The target is a DUF1876 domain-containing protein from Streptomyces.

Target sequence: MWPAGLGATISGGHRTRCARRLPVTGTKSWQAQIDITETDSEVTAEARLSGTNGAPLVGNGTALCNPADENVPAIGDELAVARALSHLSHQLLNAAADDIEAHTHKPVERLRP

Starting binder: MKRKLIKIKKVKEQNGYTYYLYYDNGSIAQAYINKKYREIWLQLDYPGPEFTGKSLKEVLKKVEEYLAQ

A model of the two together, with the target as the first chain:
């Protein structure tokens, strides 16, 4: 009966049940945590991916906070995060290459996005 | 628009080093060291052109040639 439906009440990630939420066989979930640090002059972002079978993967990105150009959107948070996610994507491609090599026992050329 | 590199910050990462390259027009490029493949991948702008090479020096030369156009 539990689990599933729409909801409830019941505690725990619940809304109504009908109940609802969870797993269909074959679903995996990973989590990405984005942390942004702003200083007087720059923004840094860290994107940490966890829940994989390996060590957590991390991408980093930086943008300046200074609004040097009036015609350029000065949105350092978004740029820093975008760069961190781009870097994380390459880290994930390297991890995929490692996994392929472990399975095939052959070197893999660098995977590209 | 011409830009000149004024500062490089090198940070150790899980699978290599990352360089942050600061230009005098306020832009920052990022270059990643991938020890597995012995390559550097540089992203000059985001979105924007990317460059690869076997060393930071090689990649920065490609960036200078691009910027001179």
């Amino acid at each position: 009966m539990w689990p599933a439906g729409l909801g409830a009440t019941i505690s725990g990630g619940h809304r109504t049940r009908c109940a609802r939420r969870l797993p269909v066989t074959g679903t995996k979930s990973w989590q990405a945590q984005i942390d942004i640090t702003e200083t007087d002059s720059e923004v840094t972002a860290e994107a940490r991916l966890s829940g994989t079978n390996g060590a957590p993967l991390v991408g980093n990105g930086t943008a300046l906070c200074n609004p040097a150009d009036e015609n350029v959107p000065a949105i350092g948070d978004e740029l820093a995060v975008a760069r961190a996610l781009s870097h994380l994507s390459h880290q994930l491609l390297n991890a995929a290459a490692d996994d392929i090599e472990a399975h095939t026992h052959k070197p893999v050329e660098r995977l590209r996005p | 628009m011409k830009r000149k590199l004024i500062k490089i910050k090198k940070v150790k990462e899980q699978n290599g080093y990352t360089y942050y390259l600061y230009y005098d027009n306020g832009s920052i490029a990022q270059a990643y060291i991938n020890k597995k493949y012995r390559e550097i991948w540089l992203q000059l702008d985001y979105p924007g052109p990317e460059f690869t090479g076997k060393s930071l020096k090689e990649v920065l030369k490609k960036v200078e040639e691009y910027l001179a156009q």

All structures here are computed models of the target–binder complex, and the binding outcomes are predicted from them, not measured.

The first variant of the binder is Q14->K/Y37->N, both in loops. Q14 hydrogen-bonds to the backbone of target P56, while Y37 bonds to the backbone of target V108 and lies against E109 and R110. The pair is disfavored by the calculation, and no reliable binding pose emerges. Asparagine may be too short to stand in for tyrosine, though either replacement could be responsible. The starting design remains the template, the best design so far and the basis for further replacements.

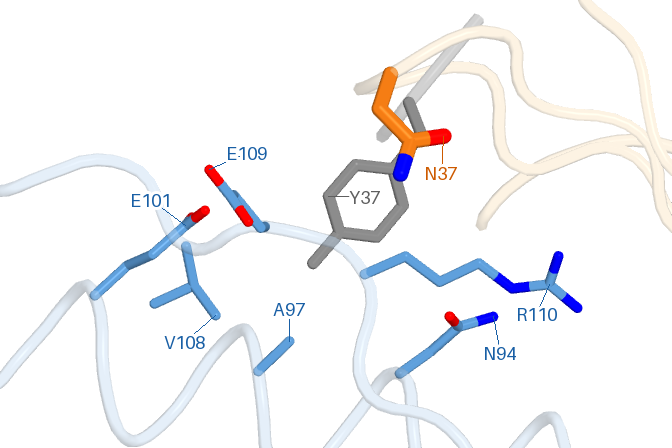
Binder replacement Y37->N near target V108, E109 and R110, with the old side chain gray, the new one orange and target residues blue. Throughout, dashed lines are the polar contacts of just the one model drawn; only those that persist from model to model count as bonds in the text.

In Y22->K/Y46->P/T52->K, strand residue Y22 starts with a hydrogen bond to target E42, and loop residue Y46 rests on A82 and R83 of the target helix. T52 only grazes target R110 and R112. This variant is predicted to impair binding and yields no dependable pose. Proline may lose the helix packing, and lysine at 52 could be repelled by the arginines.

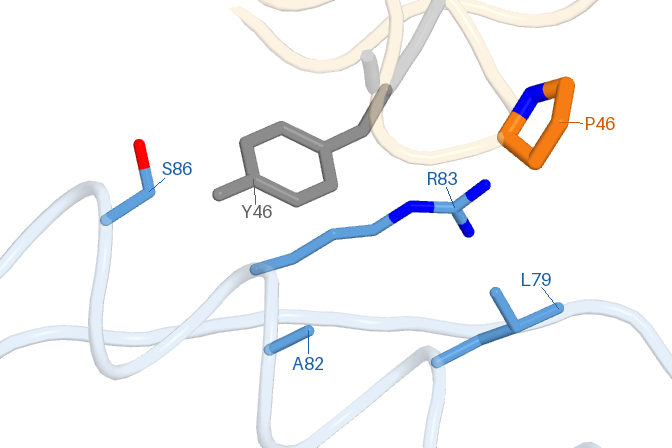
Y46->P beside target L79, A82, R83 and S86.

N15->R/Q30->H alters a loop residue that brushes target Q91 and a residue on the binder's third strand. The latter, Q30, hydrogen-bonds to the backbone of target N60 and T62 and packs against R83. The calculation strongly disfavors the variant. With no trustworthy pose, the cause is uncertain, but a rigid histidine ring may fit poorly where glutamine reaches the target strand.

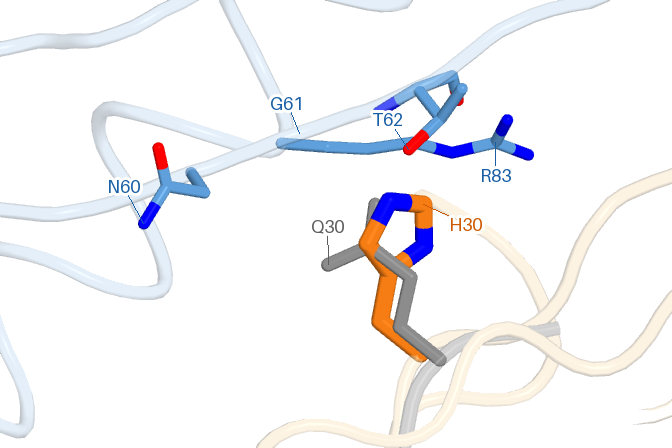
Q30->H with target N60, G61, T62 and R83.

Q14->F/Y37->V/W41->L replaces the two loop residues that bond to the target backbone at P56 and V108, along with W41, a fourth-strand residue lying on target H90. Binding is predicted to be greatly impaired, and the model finds no convincing placement. None of the new side chains can hydrogen-bond, and leucine offers less surface than tryptophan, so several losses may add up.

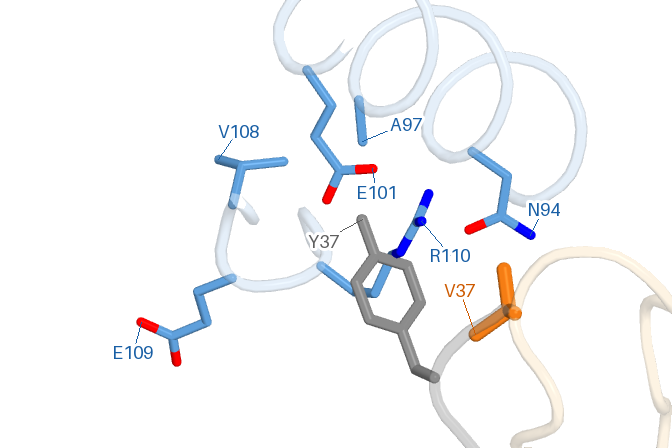
Y37->V near target N94, V108, E109 and R110.

Both replacements in I28->L/I33->Y fall on the third strand. I28 packs against target T62 and hydrogen-bonds through its backbone to R83, while I33 makes no lasting target contact. The variant is favored by the calculation and becomes the template. L28 keeps the old contacts and also reaches target L64, whereas Y33 stays off the target. Binder Y37 now packs on target N94 and D98 and bonds to D98, although polar contacts to target N60, N94 and E101 are lost. Leucine's more distant branch point may suit the L64 patch, but an indirect contribution from Y33 is possible.

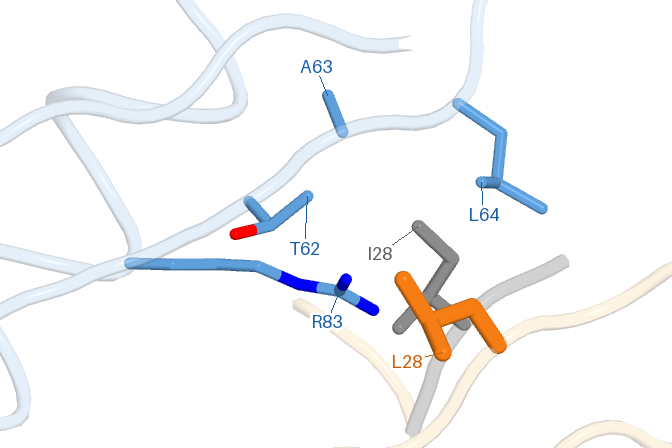
I28->L against target T62, A63, L64 and R83.

Q30->N/W41->Q/Q43->S shrinks three strand residues. In the template, Q30 lies over target G61 and T62 and bonds to the T62 backbone, W41 covers target S86, H87 and H90, and Q43 hydrogen-bonds to S86. The combination is predicted to impair binding. N30 keeps the backbone bond, but Q41 and S43 hardly reach the target. The binder shifts, gaining hydrogen bonds through E13 and Q14 while Y37 leaves target N94 and D98. Reduced contact with the helix is a likely cost.

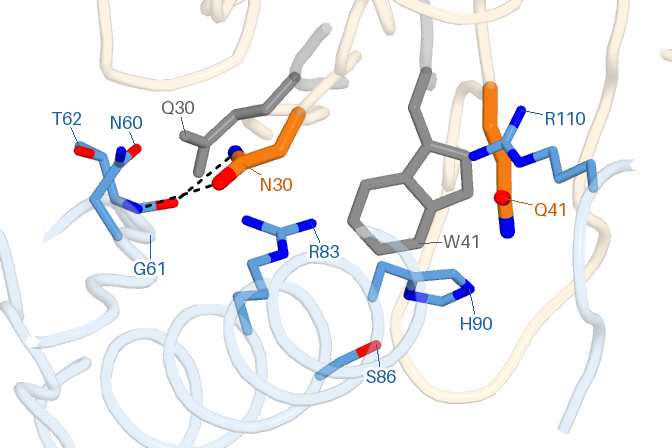
Q30->N and W41->Q among target N60, T62, R83, S86 and H90.

Y37->H/Y46->R/E50->V changes the tyrosine touching target N94, D98 and R110, the tyrosine on target A82 and R83, and a glutamate that skims target P113. It is heavily disfavored by the calculation, with no reliable pose. Arginine at 46 would bring positive charge close to target R83, which is one plausible explanation.

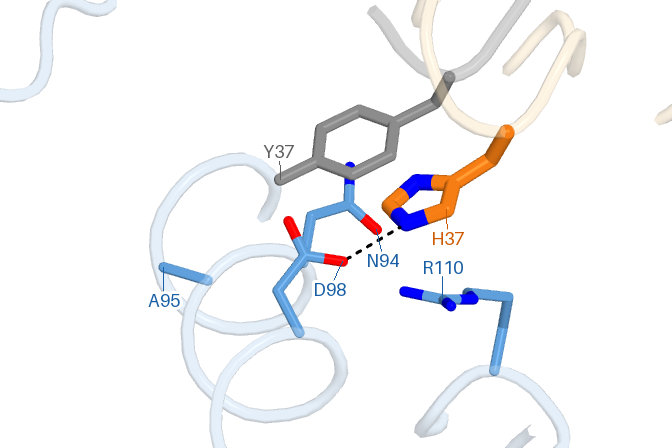
Y37->H near target N94, A95, D98 and R110.

In Q30->K/E39->Q, the binder exchanges the glutamine on target G61 and T62 and a fourth-strand glutamate that hydrogen-bonds to target H90. A large impairment of binding is predicted, and the complex cannot be modeled with confidence. Both replacements make the binder more positive near target arginines, and lysine at 30 may sit especially poorly beside R83.

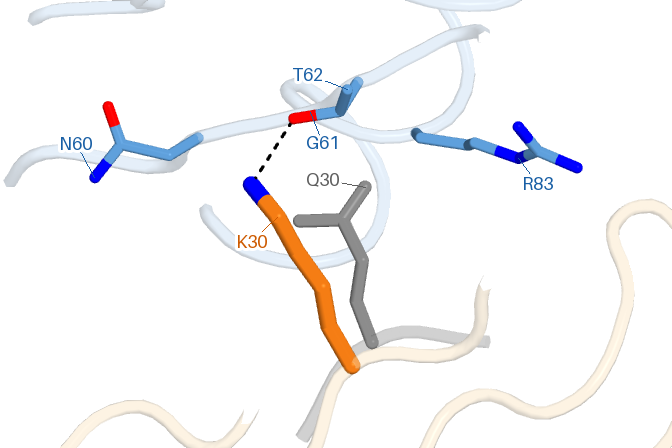
Q30->K beside target N60, G61, T62 and R83.

W41->L/E50->I replaces the tryptophan spanning target S86, H87 and H90 and the glutamate at the fringe of target P113. The calculation strongly disfavors the pair and gives no credible pose. Since E50 has so little contact, the tryptophan is the likelier loss. Its broad ring can cover a stretch of helix that leucine probably cannot.

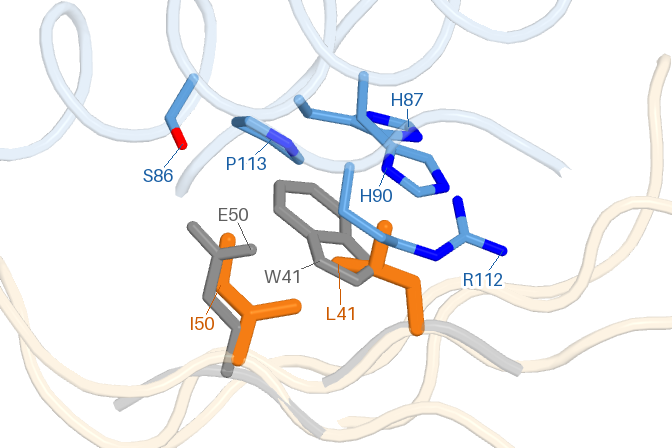
W41->L/E50->I laid onto the template's pose, with target S86, H87, H90, R112 and P113.

Y20->R/T52->E puts charges on the second and fifth strands. Y20 rests against target T62, and T52 has no persistent contact in this template. The pair is predicted to improve binding and is carried forward as the new template. R20 both packs on target T62 and hydrogen-bonds to it, while E52 lightly touches target R112. Binder Q14 gains bonds to the backbone of target P56 and V58, and Y46 extends onto S86. Charge matching may help at both sites, as R20 is near target E42 and E52 is near the target's C-terminal arginines.

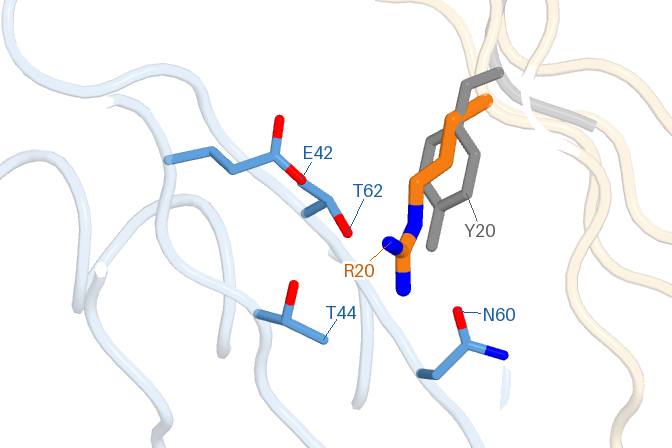
Y20->R with target E42, T44, N60 and T62.

Q14->P/Q30->L/Y46->D acts on three contacting residues. Q14 bonds to the target backbone at P56 and V58, Q30 bonds to target N60 and T62, and Y46 lies on target A82, R83 and S86. Predicted binding is essentially unchanged, so the template stays. P14 loses steady contact, L30 packs on target G61, T62 and R83, and D46 meets target L79 and R83. Binder Q43 also loses its bond to S86. Nonpolar packing at 30 and an acid near R83 may offset the missing hydrogen bonds.

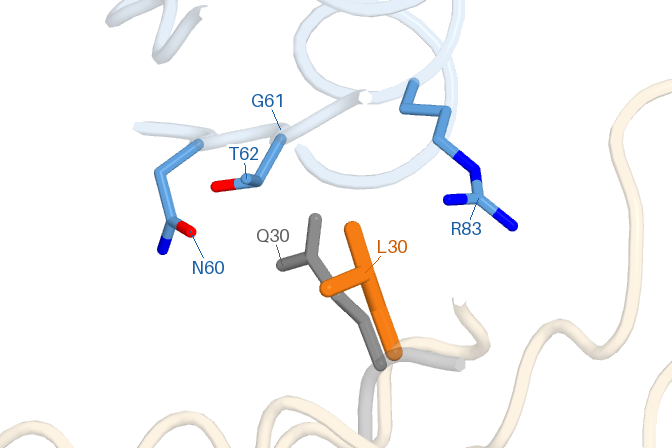
Q30->L over target N60, G61, T62 and R83.

E13->W/E52->R replaces two glutamates with light contacts, loop residue E13 near target N60, H87 and Q91, and E52 near target R112. The variant is strongly disfavored by the calculation. W13 packs against target V58, N60, H87 and Q91, and hydrogen bonds rearrange, with binder T18 losing its bond to N60. R52 ends up close to target R110. Repulsion between these arginines is a likely penalty, although the bulky tryptophan may also disturb the fit.

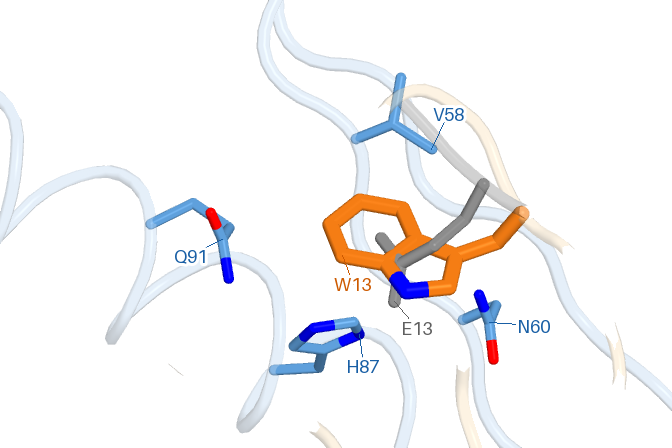
E13->W among target V58, N60, H87 and Q91.

In N34->D/Y37->K, strand residue N34 has only glancing contact with target Q91 and N94, while Y37 packs on target N94, D98 and R110 and bonds to D98. The calculation neither favors nor disfavors the pair, and the template is retained. K37 packs on N94 and forms a salt bridge with D98, while D34 has no stable contact. Binder K36 loses its own bridge to D98, and Q14 loses its bonds to the target backbone, so gains and losses may cancel.

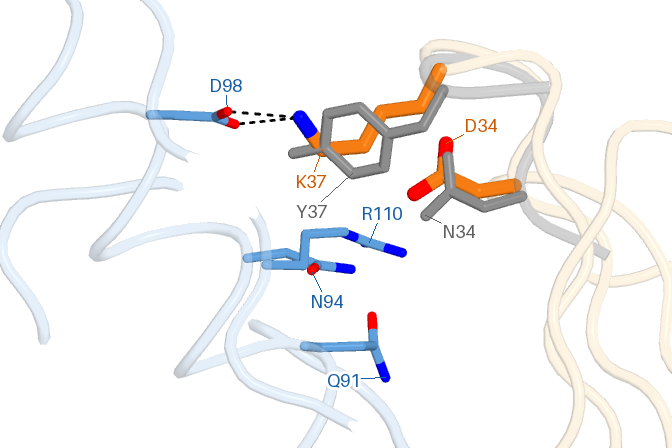
N34->D and Y37->K near target Q91, N94, D98 and R110.

L28->I/R38->K/E39->P restores isoleucine at the position packing on target T62 and L64 and changes two fourth-strand residues. R38 has no regular target contact, and E39 just reaches target R110. This variant is predicted to impair binding. All three positions keep much the same contacts, so these do not explain the result. Elsewhere, binder R20 stops packing on target T62 and Q14 loses its bond to V58, while E52 gains a salt bridge to R110. Proline, which lacks a backbone NH, may unsettle the strand.

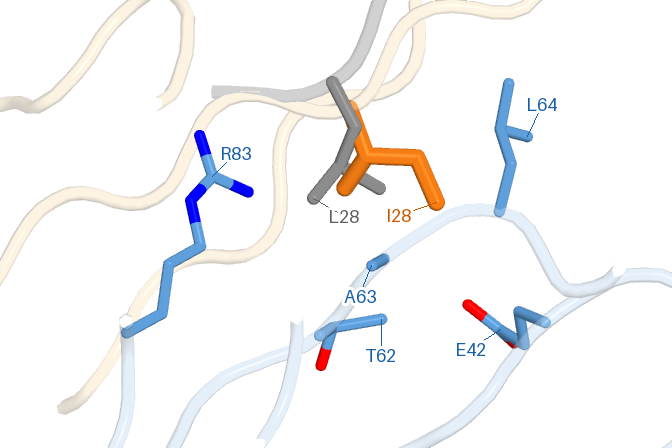
L28->I beside target E42, T62, L64 and R83.

E13->D/Y37->K/Y46->L changes three loop residues. E13 skims target N60, H87 and Q91, Y37 contacts target N94, D98 and R110, and Y46 sits on target A82, R83 and S86. The calculation favors this variant, making it the template. D13 remains peripheral, K37 packs on N94 and again takes over the D98 salt bridge from binder K36, and L46 keeps the tyrosine's helix contacts. Leucine may fit that small patch more neatly. Because K37 also appears in a neutral variant, L46 or D13 may contribute, but no replacement is tested alone.

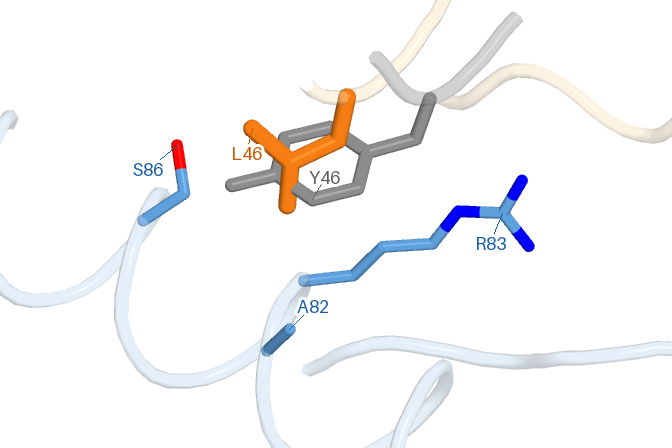
Y46->L against target A82, R83 and S86.

N34->D/Q43->S replaces N34, which now has no steady contact, and Q43, which hydrogen-bonds to target S86. It is predicted to impair binding severely. D34 only brushes target N94, S43 no longer holds the target, and binder W41 loses its packing on S86. Since D34 is tolerated in an earlier combination, the short serine is the likelier cause, perhaps by weakening the support for W41.

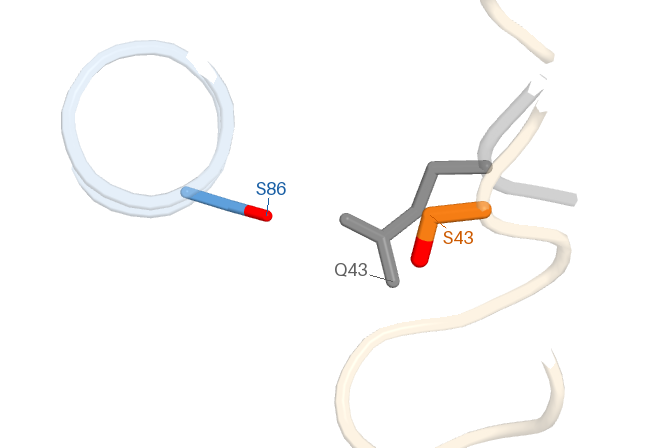
Q43->S beside target S86.

The best design overall is the template carrying E13->D/Y20->R/I28->L/I33->Y/Y37->K/Y46->L/T52->E. It is strongly favored over the starting design by the calculation, and its interface is modeled with confidence.

Final binder: MKRKLIKIKKVKDQNGYTYRLYYDNGSLAQAYYNKKKREIWLQLDLPGPEFEGKSLKEVLKKVEEYLAQ

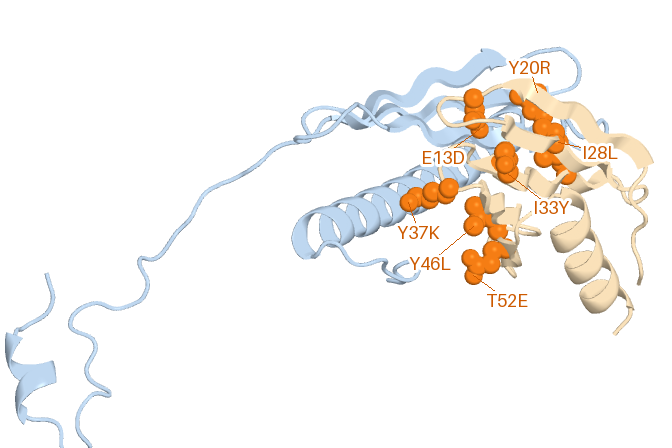
The final complex, with the target pale blue, the binder pale orange and side chains that differ from the start as orange spheres.

The predictions favor a binder that covers the target's helix and neighboring strand together, though each preference is inferred from combined replacements. On the helix, they favor tryptophan at binder position 41 over target S86, H87 and H90, glutamine at 43 to reach S86, and leucine at 46 on A82 and R83. On the strand, they favor leucine at 28 against target T62 and L64, and glutamine at 30 bonding to N60 and T62, with leucine tolerated there in one combination. Binder Q14, T18, Y22 and Y32 add hydrogen bonds to the target's strands and adjoining loop.

Around this core, the predictions favor complementary charges. In the final model, binder R20 pairs with target E42, K37 with D98, and E52 with R110 and R112. The changes to avoid are those found in disfavored variants: smaller side chains at 41 or 43, histidine, asparagine or lysine at 30, shorter residues such as asparagine, valine or histidine at 37, proline at 39 or 46, and positive charge at 46 or 52, where the target already presents arginines.